Interviewer: A methionine stands out from a helix on our target, a cofilin-1-A-like protein from Gadus. We have an 88-residue minibinder to set against it.

The target reads: MTSGVRVSAEASNCIESIKIRLNKEDPRDRFKALFFTINEGEIGVDSTLQIKDVDGEDQDAYKVLKMKLQEYPACYVVYDCCYETKETEKNELIFIMWIPDHTKIKMKMLYASSKDSIKRALAACGIKHDWQINDTSDLLDQSAFLSKIGKGIIKLEGKDVKD

The starting binder reads: SFMSPERQEKLERFENFFPKNGDDGAILDTFKNAMERGISAAIPFFESLLKILENGDDDADEDDKEERRELIKIMRDFLEFLKEEEAQ

This is the structural model for those sequences.
């Protein structure tokens, strides 16, 4: 059996928790996003966003996601994105492979070549969007981000969209 | 077996770029796993990696650019080999 990059038990537990949107004793502890990094051949959870991290007066999950991503030269993210159209409100899990163009080539290759390992761990999660982000503006610019999700979006993470 | 002597020889060319420990060793393992899934599945895997290599940052250090160019060449040669094998 060929070894490879494997998903840690902790990471698998976090994936299950965000998949079912697990209610916790404090509802503000529910996961909103998981950030995964690879260390010594293992995919682990490096950090999380919970509702309490994104429910401040001048915050929303998308704004905080953008700030957190800039801390990573590369990572994977599972993000529970809430958005509205005129017809409906949707909560969709988005998988993001964050490998900006400026990141060192071997690190980008590490994440790209390991993607199938974490995607297998996510197979039952109902991931609605599977993104590779090289040009960071495709995520960091709200208009670009919304166009990747769909059309007719009027609110993102509870905030009216500009334009 | 899917790992003919010629496939093994071609795959070994990547070892100069990915030492067998740590994260580099994990990369080599993903290459071997891709080949184990079959040549038709392996081709798009390596094509996606080649795209990442070809879109490298212009501001990269000169030594990184030379390593990148050599890896691109080896990856292109490997892909051409795989596509020729699939066509047979």
């Amino acid at each position: 059996m060929t070894s490879g990059v494997r998903v840690s038990a902790e990471a698998s537990n976090c994936i299950e928790s965000i998949k079912i949107r697990l209610n916790k004793e404090d509802p503000r502890d529910r996961f909103k996003a998981l950030f995964f990094t690879i260390n010594e051949g293992e995919i682990g959870v490096d950090s999380t966003l919970q509702i309490k991290d994104v429910d401040g007066e001048d915050q929303d999950a998308y704004k905080v996601l953008k700030m957190k991503l800039q801390e990573y030269p590369a990572c994977y993210v599972v993000y529970d994105c809430c958005y509205e159209t005129k017809e409906t409100e949707k909560n969709e899990l988005i998988f993001i492979m964050w490998i900006p163009d400026h990141t060192k080539i071997k690190m980008k290759m590490l994440y790209a070549s390991s993607k199938d390992s974490i995607k297998r761990a996510l197979a039952a999660c109902g991931i609605k969007h599977d993104w590779q982000i090289n040009d960071t503006s495709d995520l960091l610019d709200q208009s670009a981000f919304l166009s990747k999700i769909g059309k007719g979006i009027i609110k993102l993470e509870g905030k009216d969209v500009k334009d | 077996s899917f790992m003919s002597p010629e496939r093994q020889e071609k795959l070994e060319r990547f070892e100069n770029f990915f030492p067998k420990n740590g994260d580099d060793g994990a990369i080599l393992d993903t290459f071997k796993n891709a080949m184990e899934r079959g040549i038709s599945a392996a081709i798009p895997f390596f094509e996606s990696l080649l795209k990442i290599l070809e879109n490298g940052d212009d501001d990269a250090d000169e030594d990184d650019k030379e390593e990148r160019r050599e890896l691109i060449k080896i990856m292109r040669d490997f892909l051409e080999f795989l596509k020729e094998e699939e066509a047979q």

What surrounds that methionine?

Designer: It is the target's M109, and its helix also carries I105, K106, L110, A112 and S113, a mix of oily, charged and small polar side chains. Every structure and outcome I describe comes from computation, with no experiment to confirm it.

Interviewer: Each step changes the binder and is compared with the current lead, initially the starting design. Is the F18R variant a stronger binder?

Designer: No, it's predicted to be far weaker. In its binder loop, F18 rests against the target's K106 and M109. Arginine keeps no steady contact, and binder F17 loses its backbone hydrogen bond to K106. A positive charge probably sits poorly beside that lysine.

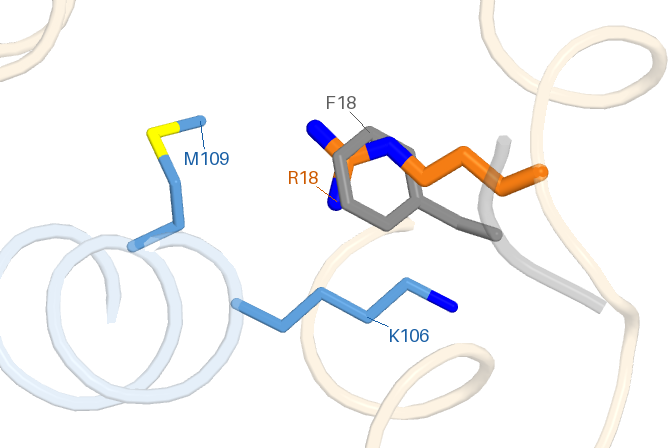
F18R near target K106 and M109, with the old side chain in gray, the new one in orange and target residues in blue. Here and below, any dashes link polar atoms that lie close in one sampled model; only those that persist from model to model count as bonds in the text.

Interviewer: Consider L53F. Does it raise, lower or preserve binding?

Designer: It lowers predicted binding. L53, on the binder's third helix, packs against target I105 and M109. Phenylalanine keeps both and adds K108, so the contacts alone don't explain the loss. The rigid ring may fit less comfortably than leucine.

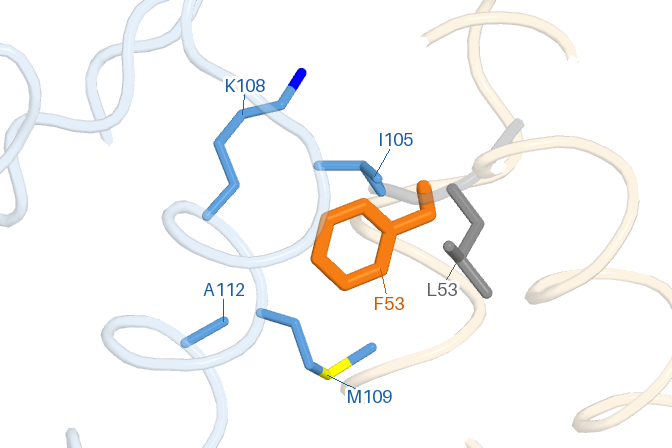
L53F beside target I105, K108, M109 and A112.

Interviewer: How would F45S change the interaction?

Designer: It would be expected to weaken it greatly. F45, also on the third helix, lies against target S113. With serine, the binder has no reliable modelled placement. Removing so much nonpolar bulk may undermine both the interface and the binder's own packing.

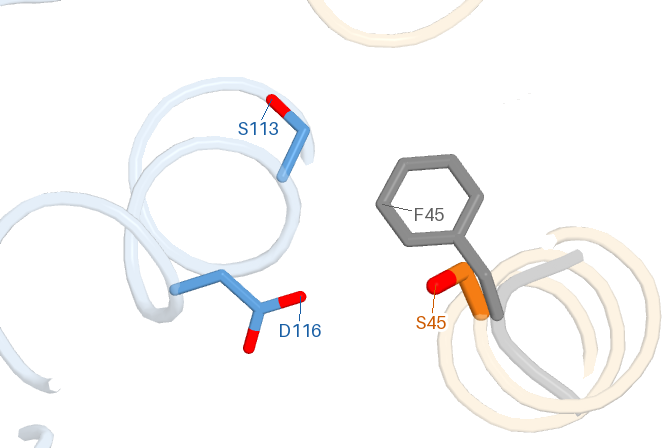
F45S with target S113 and D116.

Interviewer: What is the net effect of N55D?

Designer: Essentially none is predicted. This binder loop residue only grazes target D101, whether as asparagine or aspartate. They are probably too far apart for the added negative charge to matter. We keep the starting design.

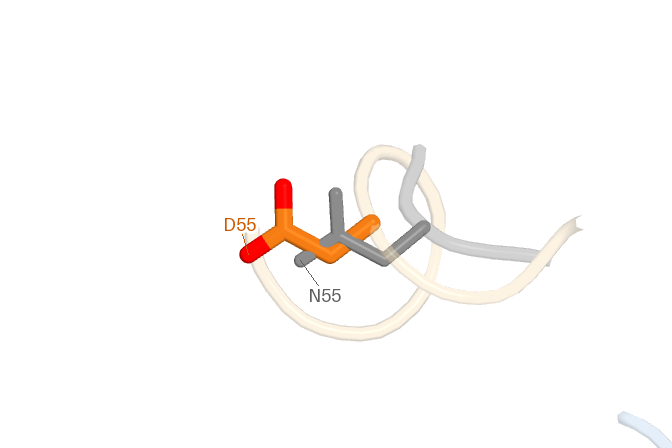
N55D, with no target residue close enough to draw.

Interviewer: Does F31Y lose or gain affinity?

Designer: It loses a great deal of predicted affinity. F31, on the binder's second helix, just brushes target M109, and tyrosine makes no steady target contact. So faint a contact hardly explains the loss. The ring may occupy a nonpolar pocket where a hydroxyl is unwelcome.

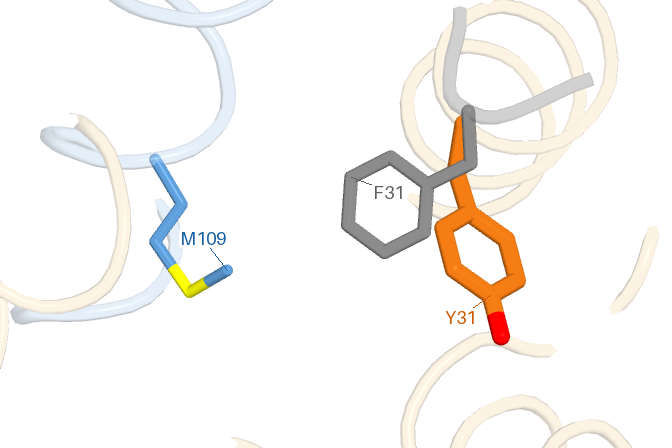
F31Y next to target M109.

Interviewer: Is F31Q, at the same position, a stronger binder?

Designer: No, it's far weaker in the prediction. Glutamine also fails to hold target M109, and the backbone bond from binder F17 to target K106 disappears. Both replacements add polarity, which suggests that position 31 supports the binder's hydrophobic core.

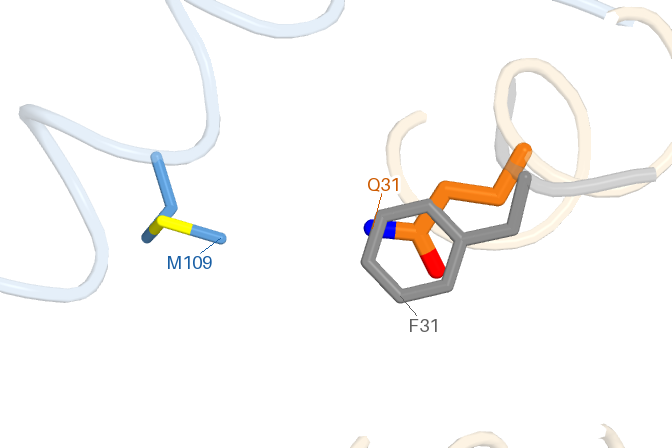
F31Q next to target M109.

Interviewer: Take I52T and L53R together. Do they raise, lower or preserve binding?

Designer: They lower computed binding sharply. Binder I52 packs against target I99 and K108, and L53 against I105 and M109. With both replaced, no dependable binding arrangement emerges. Polar and charged groups plausibly suit this oily patch badly, but I can't divide the blame.

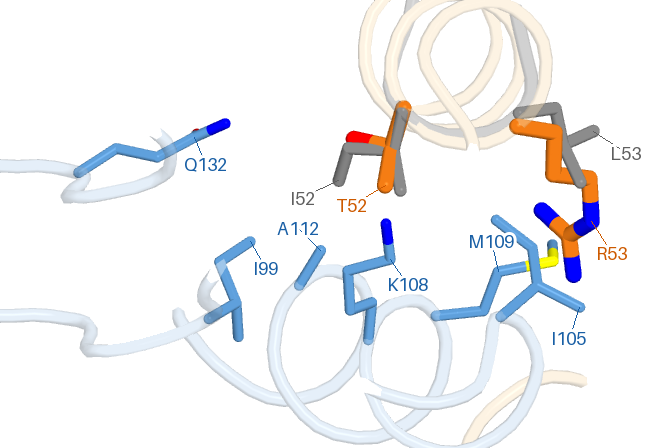
I52T and L53R, laid onto the earlier design's pose, with target I99, I105, K108, M109, A112 and Q132.

Interviewer: How would F17R combined with L53W change the interaction?

Designer: The pair is predicted to weaken it severely. F17, on the binder's first helix, bonds through its backbone to target K106, while L53 meets I105 and M109. The variant's position on the target is again uncertain. Arginine could disturb the first helix, or tryptophan could crowd the interface; this step can't distinguish them.

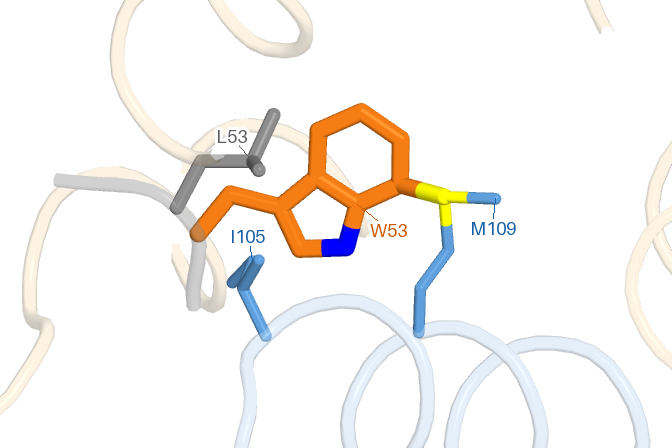
L53W near target I105 and M109.

Interviewer: What is the net effect of L49N?

Designer: A large net loss in predicted binding. From the binder's third helix, L49 covers target M109, A112 and S113. Asparagine scarcely reaches them, and new contacts from the binder's fourth helix don't compensate. Its amide is probably a poor substitute for leucine on this largely nonpolar surface.

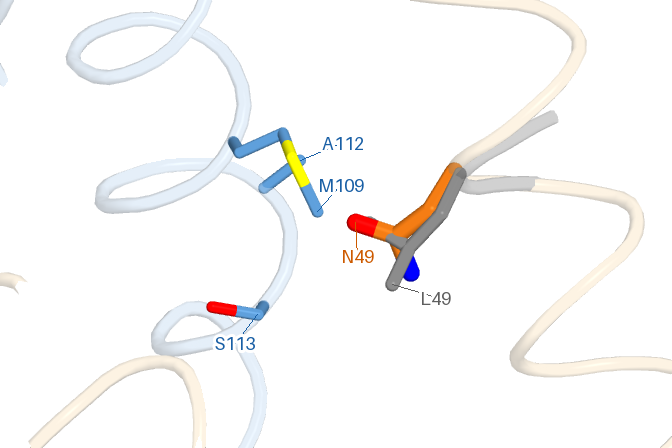
L49N facing target M109, A112 and S113.

Interviewer: Does N55H lose or gain affinity?

Designer: It gains predicted affinity. Where asparagine only skims target D101, histidine hydrogen bonds to it and leans on target N134. The ring reaches farther and can donate a hydrogen bond to the carboxylate, which likely helps. Elsewhere, binder D64 engages target K104 and I105, while binder L71 leaves M109. This variant becomes the current lead.

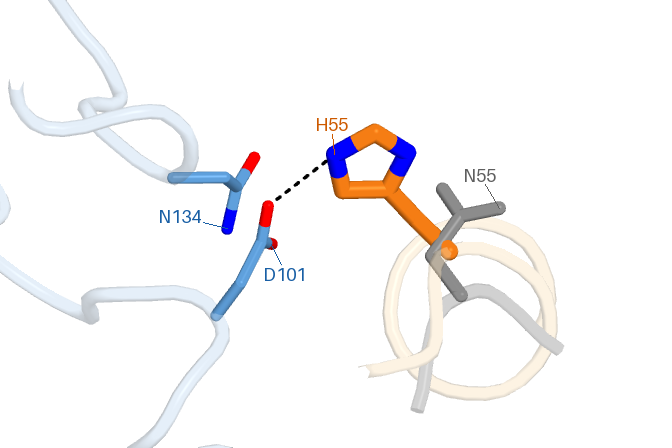
N55H with target D101 and N134.

Interviewer: Is F45W a stronger binder than that lead?

Designer: No, it's modelled as weaker. Tryptophan packs against target S113 as phenylalanine does, but a salt bridge between binder R37 and target D116 is lost. The larger ring may nudge its neighbours. With serine also faring poorly, phenylalanine looks well sized here.

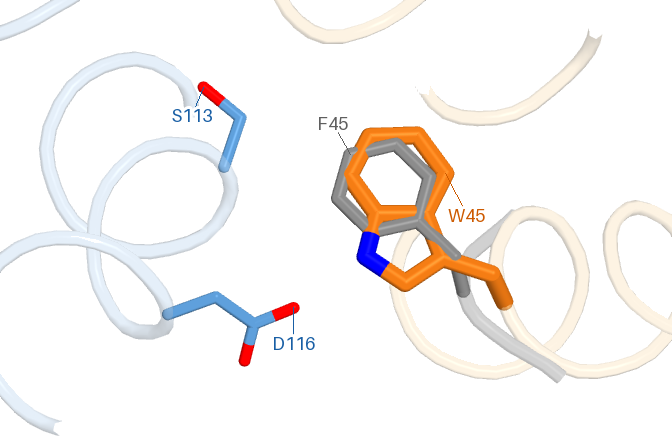
F45W with target S113 and D116.

Interviewer: Consider T30N. Does binding rise, fall or hold?

Designer: It's predicted to rise. In the current lead, T30 on the second helix simply packs against target S113. Asparagine keeps that contact and hydrogen bonds to the side chains of target S113 and S114 and the backbones of V5 and S113. An amide can both donate and accept, which seems to suit this polar spot. T30N joins N55H in the lead.

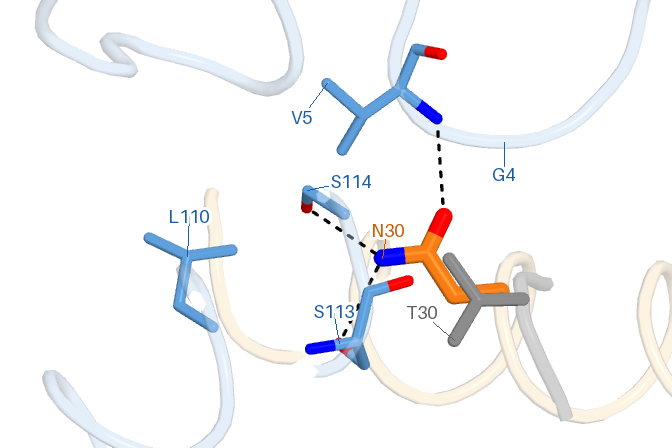
T30N among target G4, V5, L110, S113 and S114.

Interviewer: How would I52V change the interaction?

Designer: It likely wouldn't, going by the prediction. Binder I52 now touches target I99 and Q132, and the shorter valine retains only I99. That hydrophobic contact may be enough. The lead keeps isoleucine.

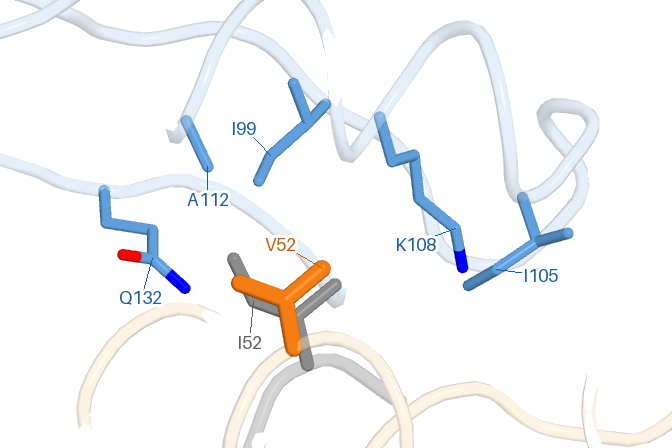
I52V with target I99, I105, K108, A112 and Q132.

Interviewer: What is the net effect of F18M?

Designer: No appreciable effect is computed, so the lead stands. Binder F18 packs against target K106, which methionine only brushes, and binder K32 picks up target T2. Set beside the earlier arginine result, this suggests the position tolerates another nonpolar side chain better than a positive one.

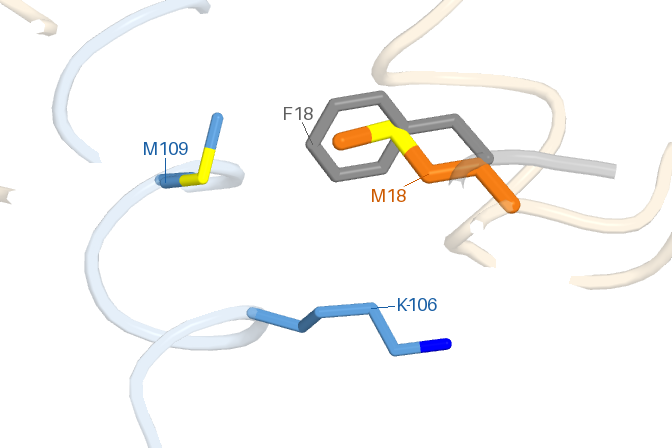
F18M near target K106 and M109.

Interviewer: Do I27V and E67I together lose or gain affinity?

Designer: They gain it, according to the prediction. On the binder's second helix, I27 touches target M109 and L110, whereas valine touches only L110. On the fourth helix, E67 gives up a salt bridge with target K106, and isoleucine packs against I105 and K106 instead. Binder F18 also regains target M109, and binder N33 bonds to target T2. Covering I105 and the lysine's carbon chain may outweigh the lost charge pair, but neither change appears alone, so the credit is shared. Both enter the lead.

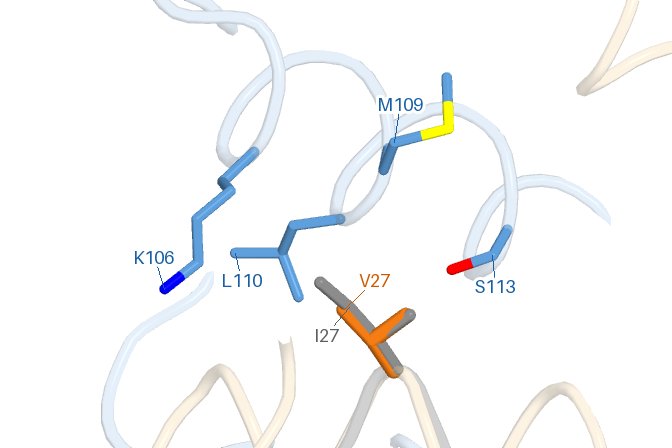
I27V with target K106, M109, L110 and S113.

Interviewer: On this new lead, is I52V a stronger binder?

Designer: No, it's expected to bind about as well. Binder I52 here reaches target I99, K108, M109 and Q132. Valine again keeps just I99, and binder N33 loses its bond to target T2. Those extra contacts apparently add little. Isoleucine stays.

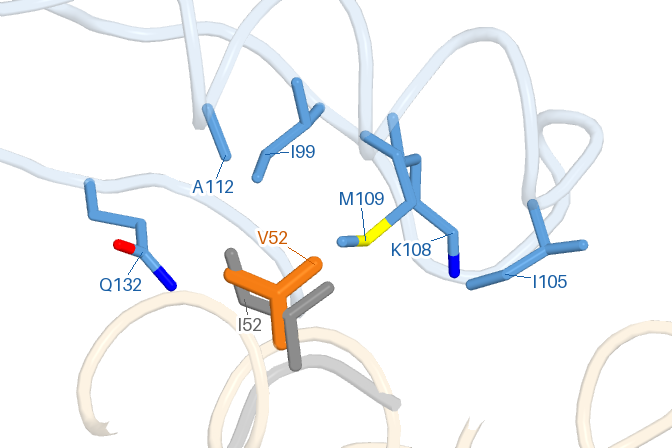
I52V with target I99, I105, K108, M109, A112 and Q132.

Interviewer: Consider K51S. Does it raise, lower or preserve binding?

Designer: It preserves predicted binding. Neither lysine nor serine at this third-helix position makes lasting contact with the target, so it probably faces solvent. A few contacts shift elsewhere, and the lead is unchanged.

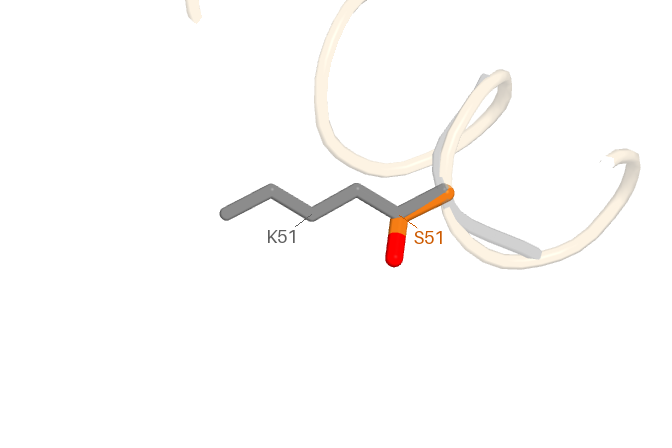
K51S, with no target residue near enough to draw.

Interviewer: Which design comes out best overall?

Designer: The one carrying I27V, T30N, N55H and E67I. It is predicted to bind far better than the starting design, with a confidently modelled interface.

Its sequence is: SFMSPERQEKLERFENFFPKNGDDGAVLDNFKNAMERGISAAIPFFESLLKILEHGDDDADEDDKEIRRELIKIMRDFLEFLKEEEAQ

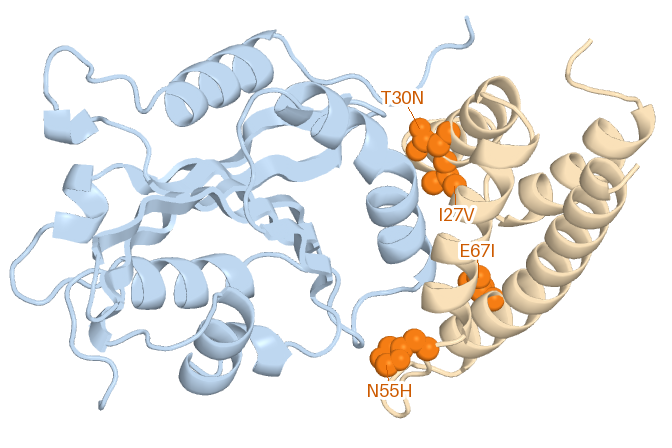
The whole final complex, with the target in pale blue, the binder in pale orange and side chains that differ from the start as orange spheres.

Interviewer: So what does this target want from a binder?

Designer: The predictions favor nonpolar cover for the target helix around I105, M109 and A112. That means leucines at binder positions 49 and 53, phenylalanine at 45 against target S113, and phenylalanine at 31, probably as internal support. Binder position 18 accepts phenylalanine or methionine beside target K106, and 52 accepts isoleucine or valine against target I99. Valine at 27 and isoleucine at 67 are favored as a pair, meeting target L110, I105 and K106.

Around that patch, they favor well-placed hydrogen bonding groups: asparagine at binder position 30 for target S113 and S114, and histidine at 55 for target D101. The best design also pairs binder D24 and D61 with target K106 and K104, though no step probes those acids.

What they disfavor is polar replacements at binder positions 31, 45 and 49, arginine at 18, and bulkier rings at 45 and 53, even when those rings keep the original contacts.